The binder covers one face of a long helix near the N terminus of its target, a protein containing the putative catalytic core domain of the NTP pyrophosphohydrolase MazG. Small and hydrophobic side chains run along this face, with polar and charged ones at its edges.

Target sequence: MNIEQHAFLKLGEECTEVAMLCSKIIQFGIDSEYEGKTNRARLIAELNDIMGCLLNLRVHTDFDFVEDREEVWKKFEKMEKFRKMSEELGFVAK

Starting binder sequence: SFREAVDQLREKFQSKLEQAYQEMLETGVPEQQAQMFKMAMEGLMGVIFSILEELVEREEAEQAS

In silico complex, binder last:
């Protein structure tokens, strides 16, 4: 396994961990504790680990992620639209 | 091999996601919300697996030449 392959595999592994943690948060709440840590603390740690994976990609590959604030804002607006639709359908509490 | 590692990650993700989905149902998350979560995570990871598969194909093409 070369450095580029390893860097992207680690990103995929970390994204999987975040996904599983989101499931726990939906079920039990962000401030629920398991083995001495809240899901809030675990999510903060996992998100920092993703940032570490992105730094690893920048250092060892030609993939250089730079946050695009306009795309971030665009995504947020799209999520707000979807949230309002979900409220009308009863999936999200008002 | 790198293909095997990617396949193992894909299988691990699919197994963990199915387990999470079943657990959500057992703990009282509405089925439609659990399905939406599962579909969203499959979509997100589909992007990651697309990248990984491109790297697999590139390595296999290099080894075939």
């Amino acid at each position: 396994m070369n450095i580029e392959q390893h860097a992207f595999l680690k990103l995929g592994e970390e994204c999987t961990e975040v996904a599983m943690l989101c499931s726990k948060i939906i079920q039990f709440g962000i401030d629920s504790e398991y083995e001495g840590k809240t899901n809030r603390a675990r999510l903060i740690a996992e998100l920092n680990d993703i940032m570490g994976c992105l730094l690893n990609l920048r250092v060892h590959t030609d993939f250089d992620f730079v946050e695009d604030r306009e795309e971030v804002w665009k995504k947020f607006e799209k999520m707000e639209k979807f949230r309002k639709m979900s409220e009308e359908l009863g999936f999200v509490a008002k | 091999s790198f293909r095997e590692a990617v396949d193992q990650l894909r299988e691990k993700f699919q197994s963990k996601l199915e387990q999470a989905y079943q657990e959500m149902l057992e703990t009282g998350v509405p089925e439609q919300q659990a399905q939406m979560f599962k579909m969203a995570m499959e979509g997100l990871m589909g992007v990651i697996f697309s990248i990984l598969e491109e790297l697999v194909e590139r390595e296999e093409a290099e080894q075939a030449s």

The binder has 65 residues and lays two helices along this surface, from target Met1 and Phe8, past Gly12, Ala19 and Met20, to Ile26 and Phe28. All structures and binding effects described here are computed, not measured. Each variant is built on, and compared with, the best design so far, called the reference.

We begin with E59D, on the second binder helix, where Glu59 hydrogen bonds to target Gln5. The predicted direction for binding is downward, and the starting design remains the reference. Asp59 keeps the hydrogen bond, but binder Met45 loses contact with target Gly12. Reaching the same partner with a shorter side chain may shift the helix.

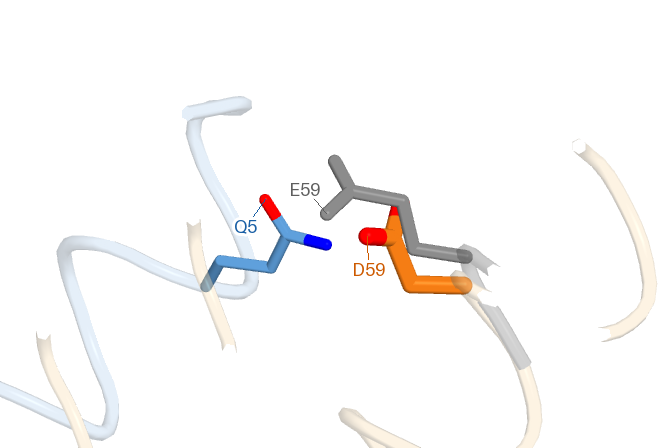
E59D beside target Gln5, with the old side chain in gray, the new one in orange and target residues in blue. These views use one predicted model apiece and draw its polar contacts as dashes; the description keeps to bonds found in a majority of the models.

Q32L replaces a glutamine early in the second helix that rests against target Phe91. It should make binding tighter, and it joins the reference. Leu32 still meets Phe91, and binder Ile48 gains contact with target Leu11. A nonpolar side chain plausibly suits the aromatic ring better than an amide does.

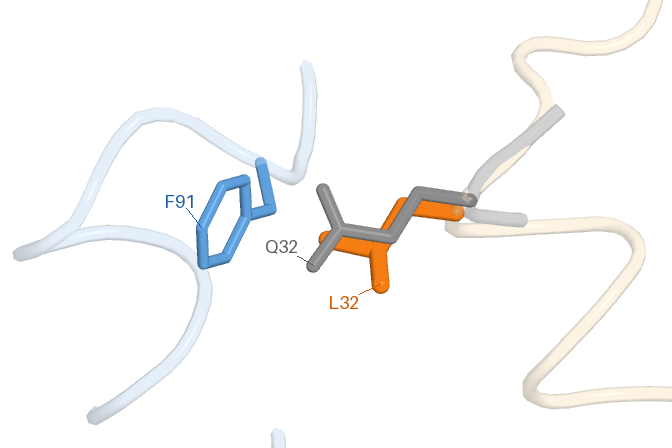
Q32L beside target Phe91.

L9Q lies in the first helix, where binder Leu9 touches target Leu9, Gly12 and Glu13. This variant is predicted to bind more tightly than the reference and takes its place. Gln9 keeps the first two contacts and hydrogen bonds to the backbone of target Leu9. Elsewhere, binder Lys16 gains a salt bridge to target Glu17, while binder Glu23 lets go of target Gln27. Glycine leaves nearby backbone accessible, which may favor an amide here.

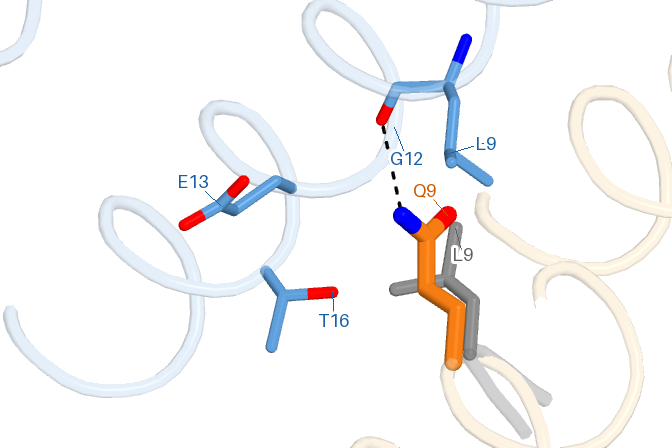
L9Q with target Leu9, Gly12, Glu13 and Thr16.

L17R and M24E come together in the first helix, where Leu17 lies against target Met20, and Met24 against target Ile26 and Gln27. Predicted binding moves sharply downward, and neither is kept. The variant cannot be placed reliably on the target. Burying charge in these largely nonpolar contacts is probably costly, though the two effects cannot be separated.

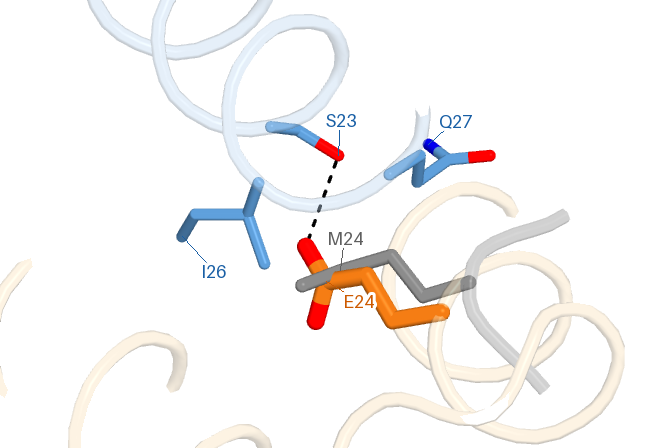
M24E with target Ser23, Ile26 and Gln27.

Now consider K16L with M41A. Binder Lys16 pairs with target Glu17 and touches Met20, while Met41, on the second helix, covers target Ala19. Together the replacements should tighten binding, and both are carried forward. Leu16 gives up the salt bridge but stays against Met20. Ala41 only grazes Ala19, which binder Phe37 now reaches. Less bulk at 41 may let the helices settle closer, and leucine may suit Met20 better, but neither replacement can be credited alone.

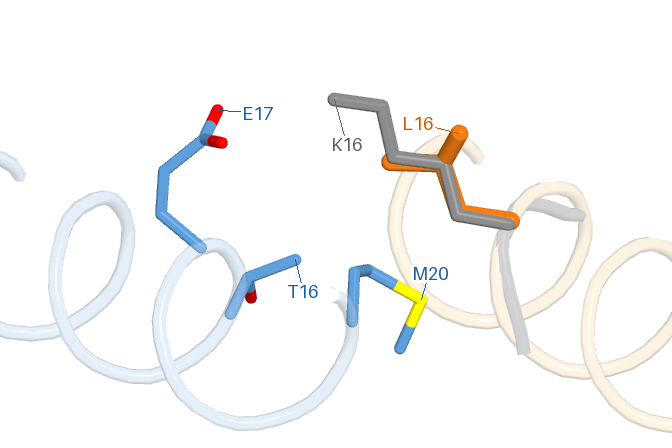
K16L with target Thr16, Glu17 and Met20.

Q9L with E59D alters two hydrogen-bonding residues: Gln9, bonded to the backbone of target Leu9, and Glu59, bonded to target Gln5. Binding is expected to be looser than for the reference, which stands. The restored leucine touches target Leu9, Gly12 and Glu13 without the backbone bond, while Asp59 still reaches Gln5. This agrees with the earlier single replacements at both positions.

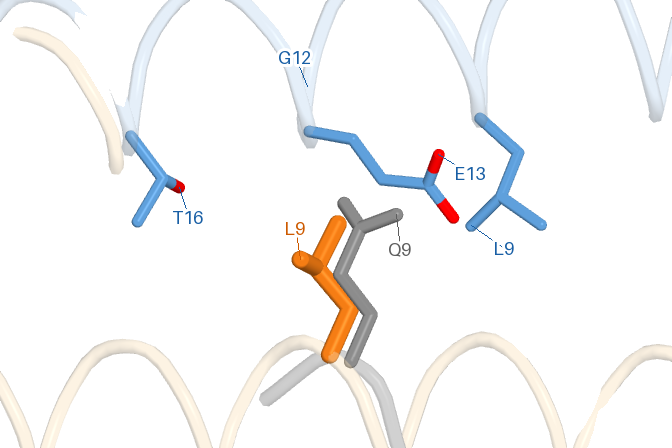
Q9L with target Leu9, Gly12, Glu13 and Thr16.

L16G and F37E replace the leucine beside target Met20 and the ring that spans target Ala19, Cys22, Ser23 and Ile26. The computed direction is steeply downward, so the pair is set aside. No dependable complex emerges. Glycine tends to destabilize a helix, and glutamate brings charge to a mostly nonpolar patch, so either could be responsible.

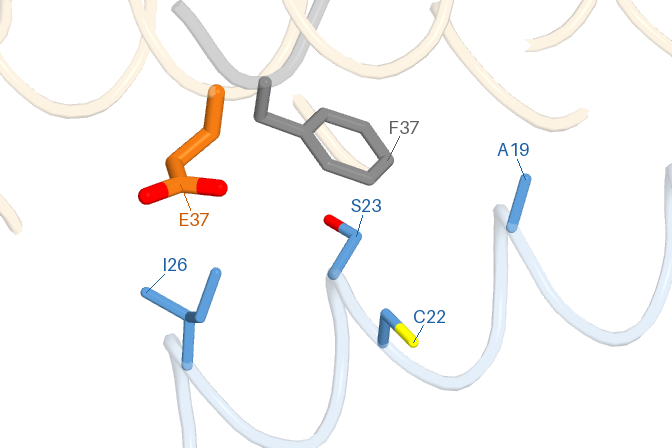
F37E with target Ala19, Cys22, Ser23 and Ile26.

A20N with L52F changes both helices. Binder Ala20 lightly brushes target Met20, Ser23 and Gln27, and binder Leu52 sits against target Phe8 and Leu9. Adding the pair should make binding much weaker, and the reference is unchanged. The bound arrangement is uncertain. Both replacements add bulk, which suggests crowding at one site or both.

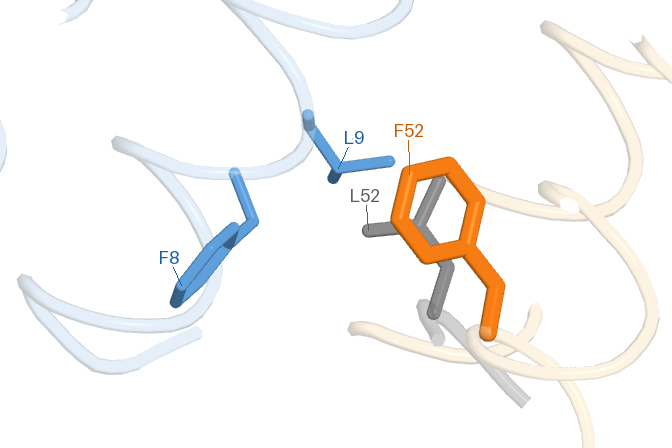
L52F with target Phe8 and Leu9.

A41L enlarges the alanine that just reaches target Ala19. The variant is predicted to bind far more loosely than the reference and is dropped. Leu41 makes fuller contact with Ala19, but binder Phe37 loses its own contact there, and binder Ile48 parts from target Leu11. Branched leucine may wedge the helices apart, where the original, more flexible methionine could adapt.

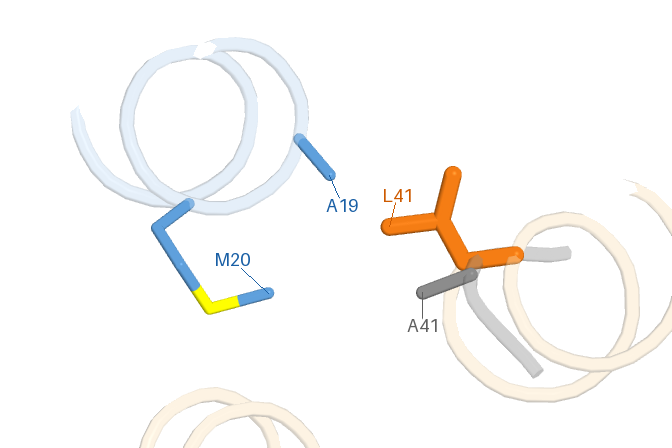
A41L with target Ala19 and Met20.

F13D with A41G replaces the first-helix ring lying on target Thr16 and the methyl group near target Ala19. Modelled binding falls a long way, and neither is retained. There is no trustworthy structure to inspect. Aspartate cannot supply the ring's broad nonpolar surface, and glycine may loosen the second helix, but their shares of the loss are unknown.

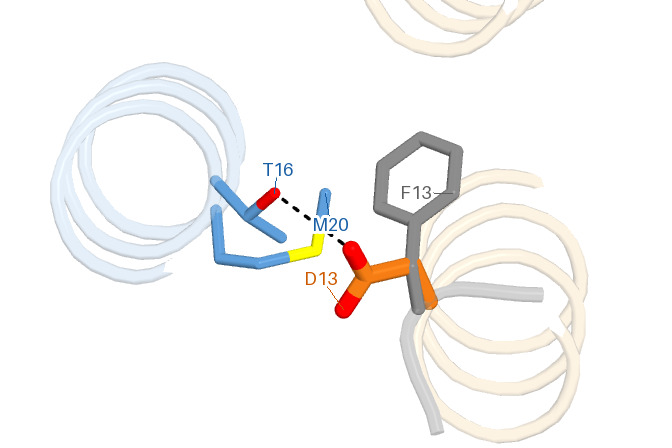
F13D with target Thr16 and Met20.

F37K changes only the ring over target Ala19, Cys22, Ser23 and Ile26. It should weaken binding greatly, so Phe37 stays. The variant has no well-defined position on the target. Since variants with either charge here fare badly, the likely requirement is a large hydrophobic side chain.

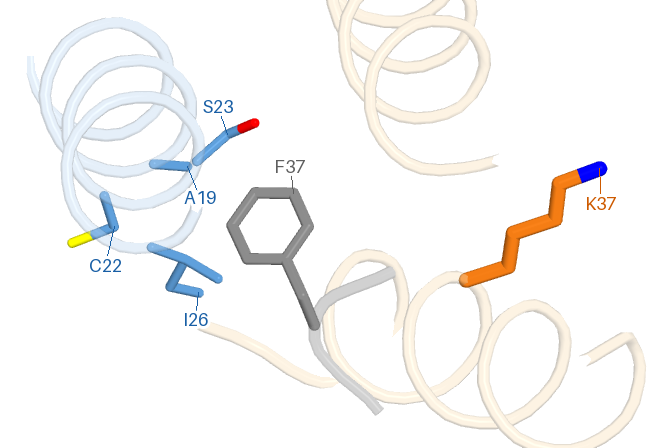
F37K, laid onto the reference's pose, with target Ala19, Cys22, Ser23 and Ile26.

A20N is next paired with E23W. Binder Ala20 sits near target Met20, Ser23 and Gln27. Binder Glu23 forms a salt bridge with target Lys24 and, in the current reference, again hydrogen bonds to Gln27. Expected binding is much looser than for the reference, which is kept. The new contacts cannot be assigned. Tryptophan cannot form the salt bridge, and both variants containing Asn20 do poorly, but neither replacement is tested alone.

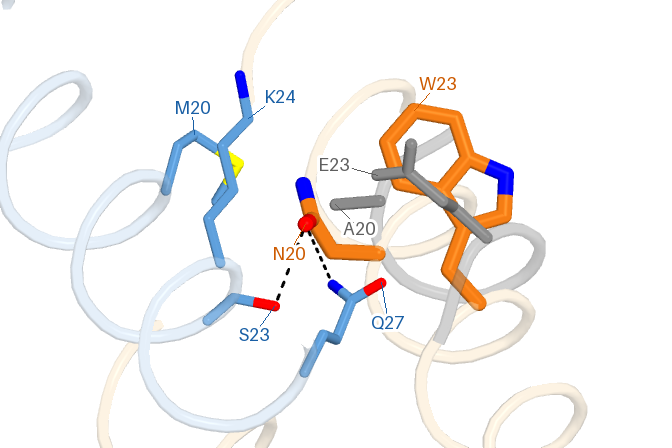
A20N and E23W with target Met20, Ser23, Lys24 and Gln27.

F2W with L44F enlarges two binder side chains: Phe2, against target Met1 and Gln5, and Leu44, which skims target Cys15. The prediction points strongly downward, and both are discarded. Trp2 keeps the old partners and adds target Leu9, Phe44 settles against Cys15, and binder Met36 reaches target Phe82. These added contacts do not explain the loss.

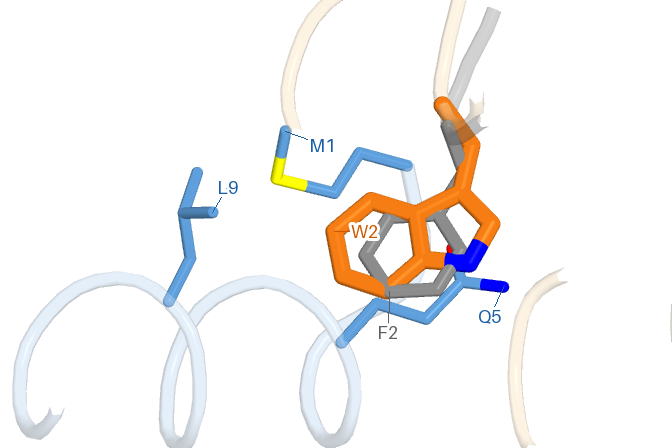
F2W with target Met1, Gln5 and Leu9.

A41S adds a hydroxyl to the small side chain near target Ala19. It should make binding little different, and the reference keeps alanine. Ser41 makes the same glancing contact. Set beside the leucine result, this suggests that size matters more than polarity here.

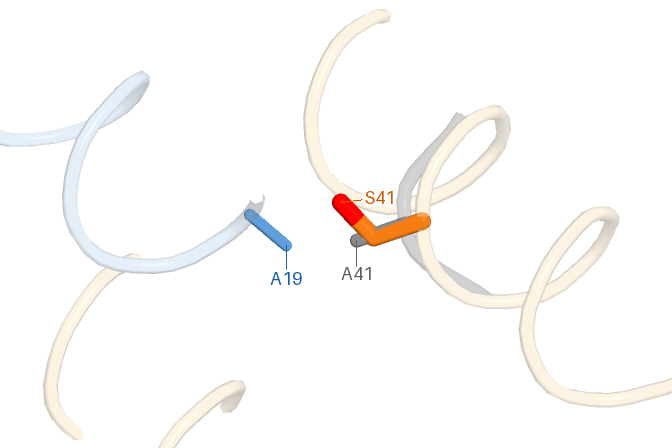
A41S beside target Ala19.

Q9Y replaces the glutamine that touches target Leu9 and Gly12 and bonds to the former's backbone. The variant is predicted to bind more loosely than the reference, so Gln9 remains. Tyr9 contacts target Leu9, Gly12 and Glu13, with hydrogen bonds to Thr16 and to the backbone of Gly12 and Glu13. Binder Ile48 also reaches Gly12, but binder Leu16 and Leu17 both leave target Met20. The large ring seems to gain its local bonds at the expense of packing farther along the helix.

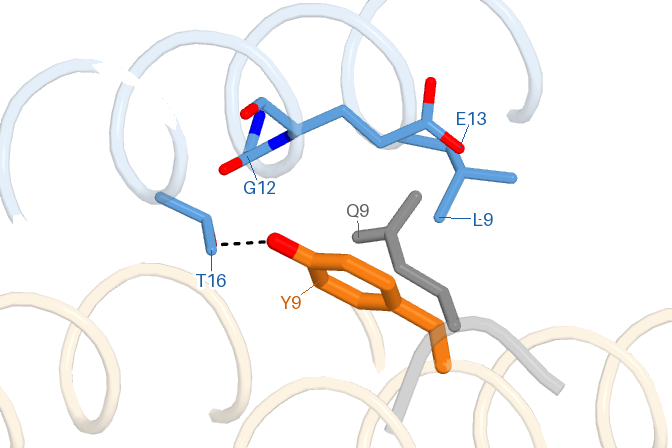
Q9Y with target Leu9, Gly12, Glu13 and Thr16.

L17I exchanges a leucine resting on target Met20 for its isomer. Computed binding drops steeply, and leucine is retained. Ile17 hardly reaches Met20. Binder Gln9 loses target Gly12, and binder Met45 loses Gly12 and Cys15, which binder Ile48 and Leu44 respectively pick up. Moving the branch next to the backbone may spoil the local fit and shift the wider interface.

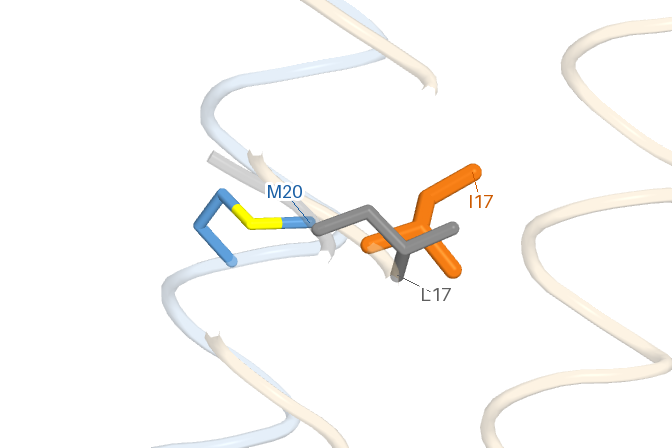
L17I beside target Met20.

M24T shortens the side chain that lies across target Ile26 and Gln27. This replacement should make binding much weaker and is not adopted. No reliable binding geometry is found. Threonine is short, polar and less favorable in a helix, so it probably cannot reproduce methionine's nonpolar reach. The earlier variant containing M24E fits that reading.

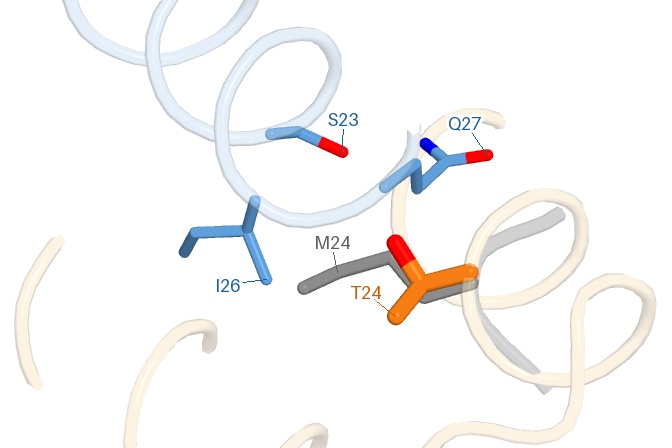
M24T, laid onto the reference's pose, with target Ser23, Ile26 and Gln27.

Q9V with L52N changes the glutamine bonded to the backbone of target Leu9 and the leucine against target Phe8 and Leu9. Binding is modelled as far looser than for the reference, and the pair is left out. How this variant would sit is unclear. Valine's side chain cannot hydrogen bond, and asparagine is a poor partner for hydrophobic residues, so both may contribute.

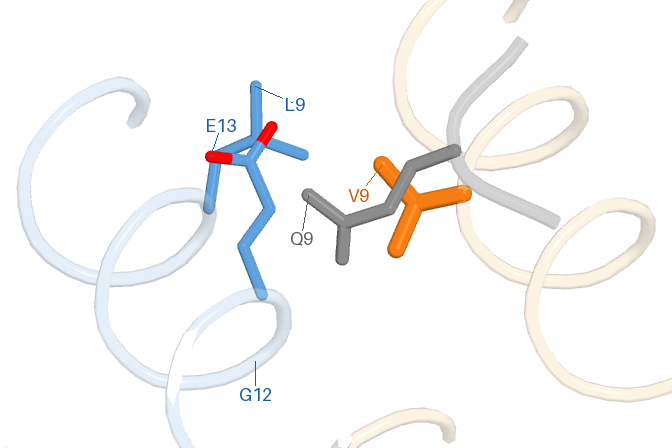
Q9V with target Leu9, Gly12 and Glu13.

F2N puts a small amide in place of the ring against target Met1 and Gln5. The predicted direction is sharply downward, and Phe2 stays. The complex is too uncertain to read contacts from. The ring may anchor this end of the interface, although the variant containing Trp2 gives no sign that a larger one helps.

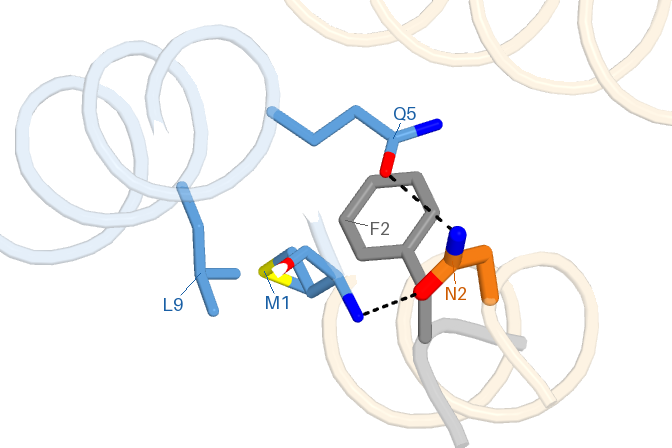
F2N with target Met1, Gln5 and Leu9.

The best design overall carries L9Q, K16L, Q32L and M41A. It is predicted to bind far better than the starting binder, and its interface is modelled with confidence.

Final binder sequence: SFREAVDQQREKFQSLLEQAYQEMLETGVPELQAQMFKMAAEGLMGVIFSILEELVEREEAEQAS

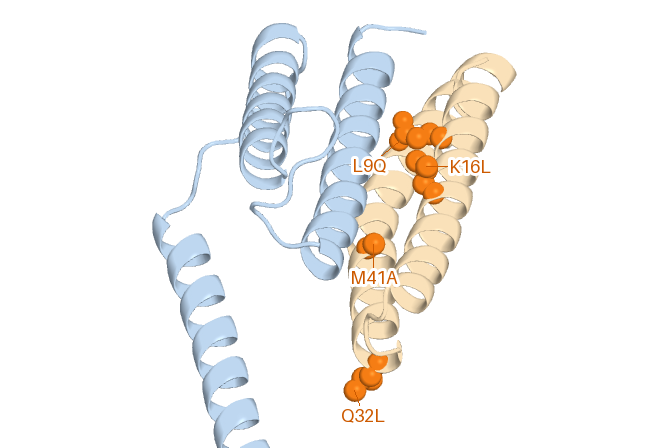
The final complex, with the target in pale blue, the binder in pale orange and the side chains that differ from the start as orange spheres.

For this target, the predictions favor a closely fitted hydrophobic strip. The clearest cases are binder Phe2 against target Met1 and Gln5, Leu17 against target Met20, Met24 against target Ile26 and Gln27, and Phe37 across the patch from target Ala19 to Ile26. Binder Phe13, Leu16, Ala20 and Leu52 also look well suited, though their evidence comes from paired replacements. Leucine is favored at 32, even though its contact with target Phe91 is not evident in the final complex.

Around that strip, the predictions prefer a small residue at binder position 41, alanine or serine, and polar side chains of suitable length: glutamine at 9 for the target backbone and glutamate at 59 for target Gln5. Binder Glu23 and Arg58 retain salt bridges to target Lys24 and Glu4. The changes to avoid are charged or small polar residues at the hydrophobic anchors, branching next to the backbone at 17, and added bulk at 9 or 41 that gains local contacts while displacing the packing around them.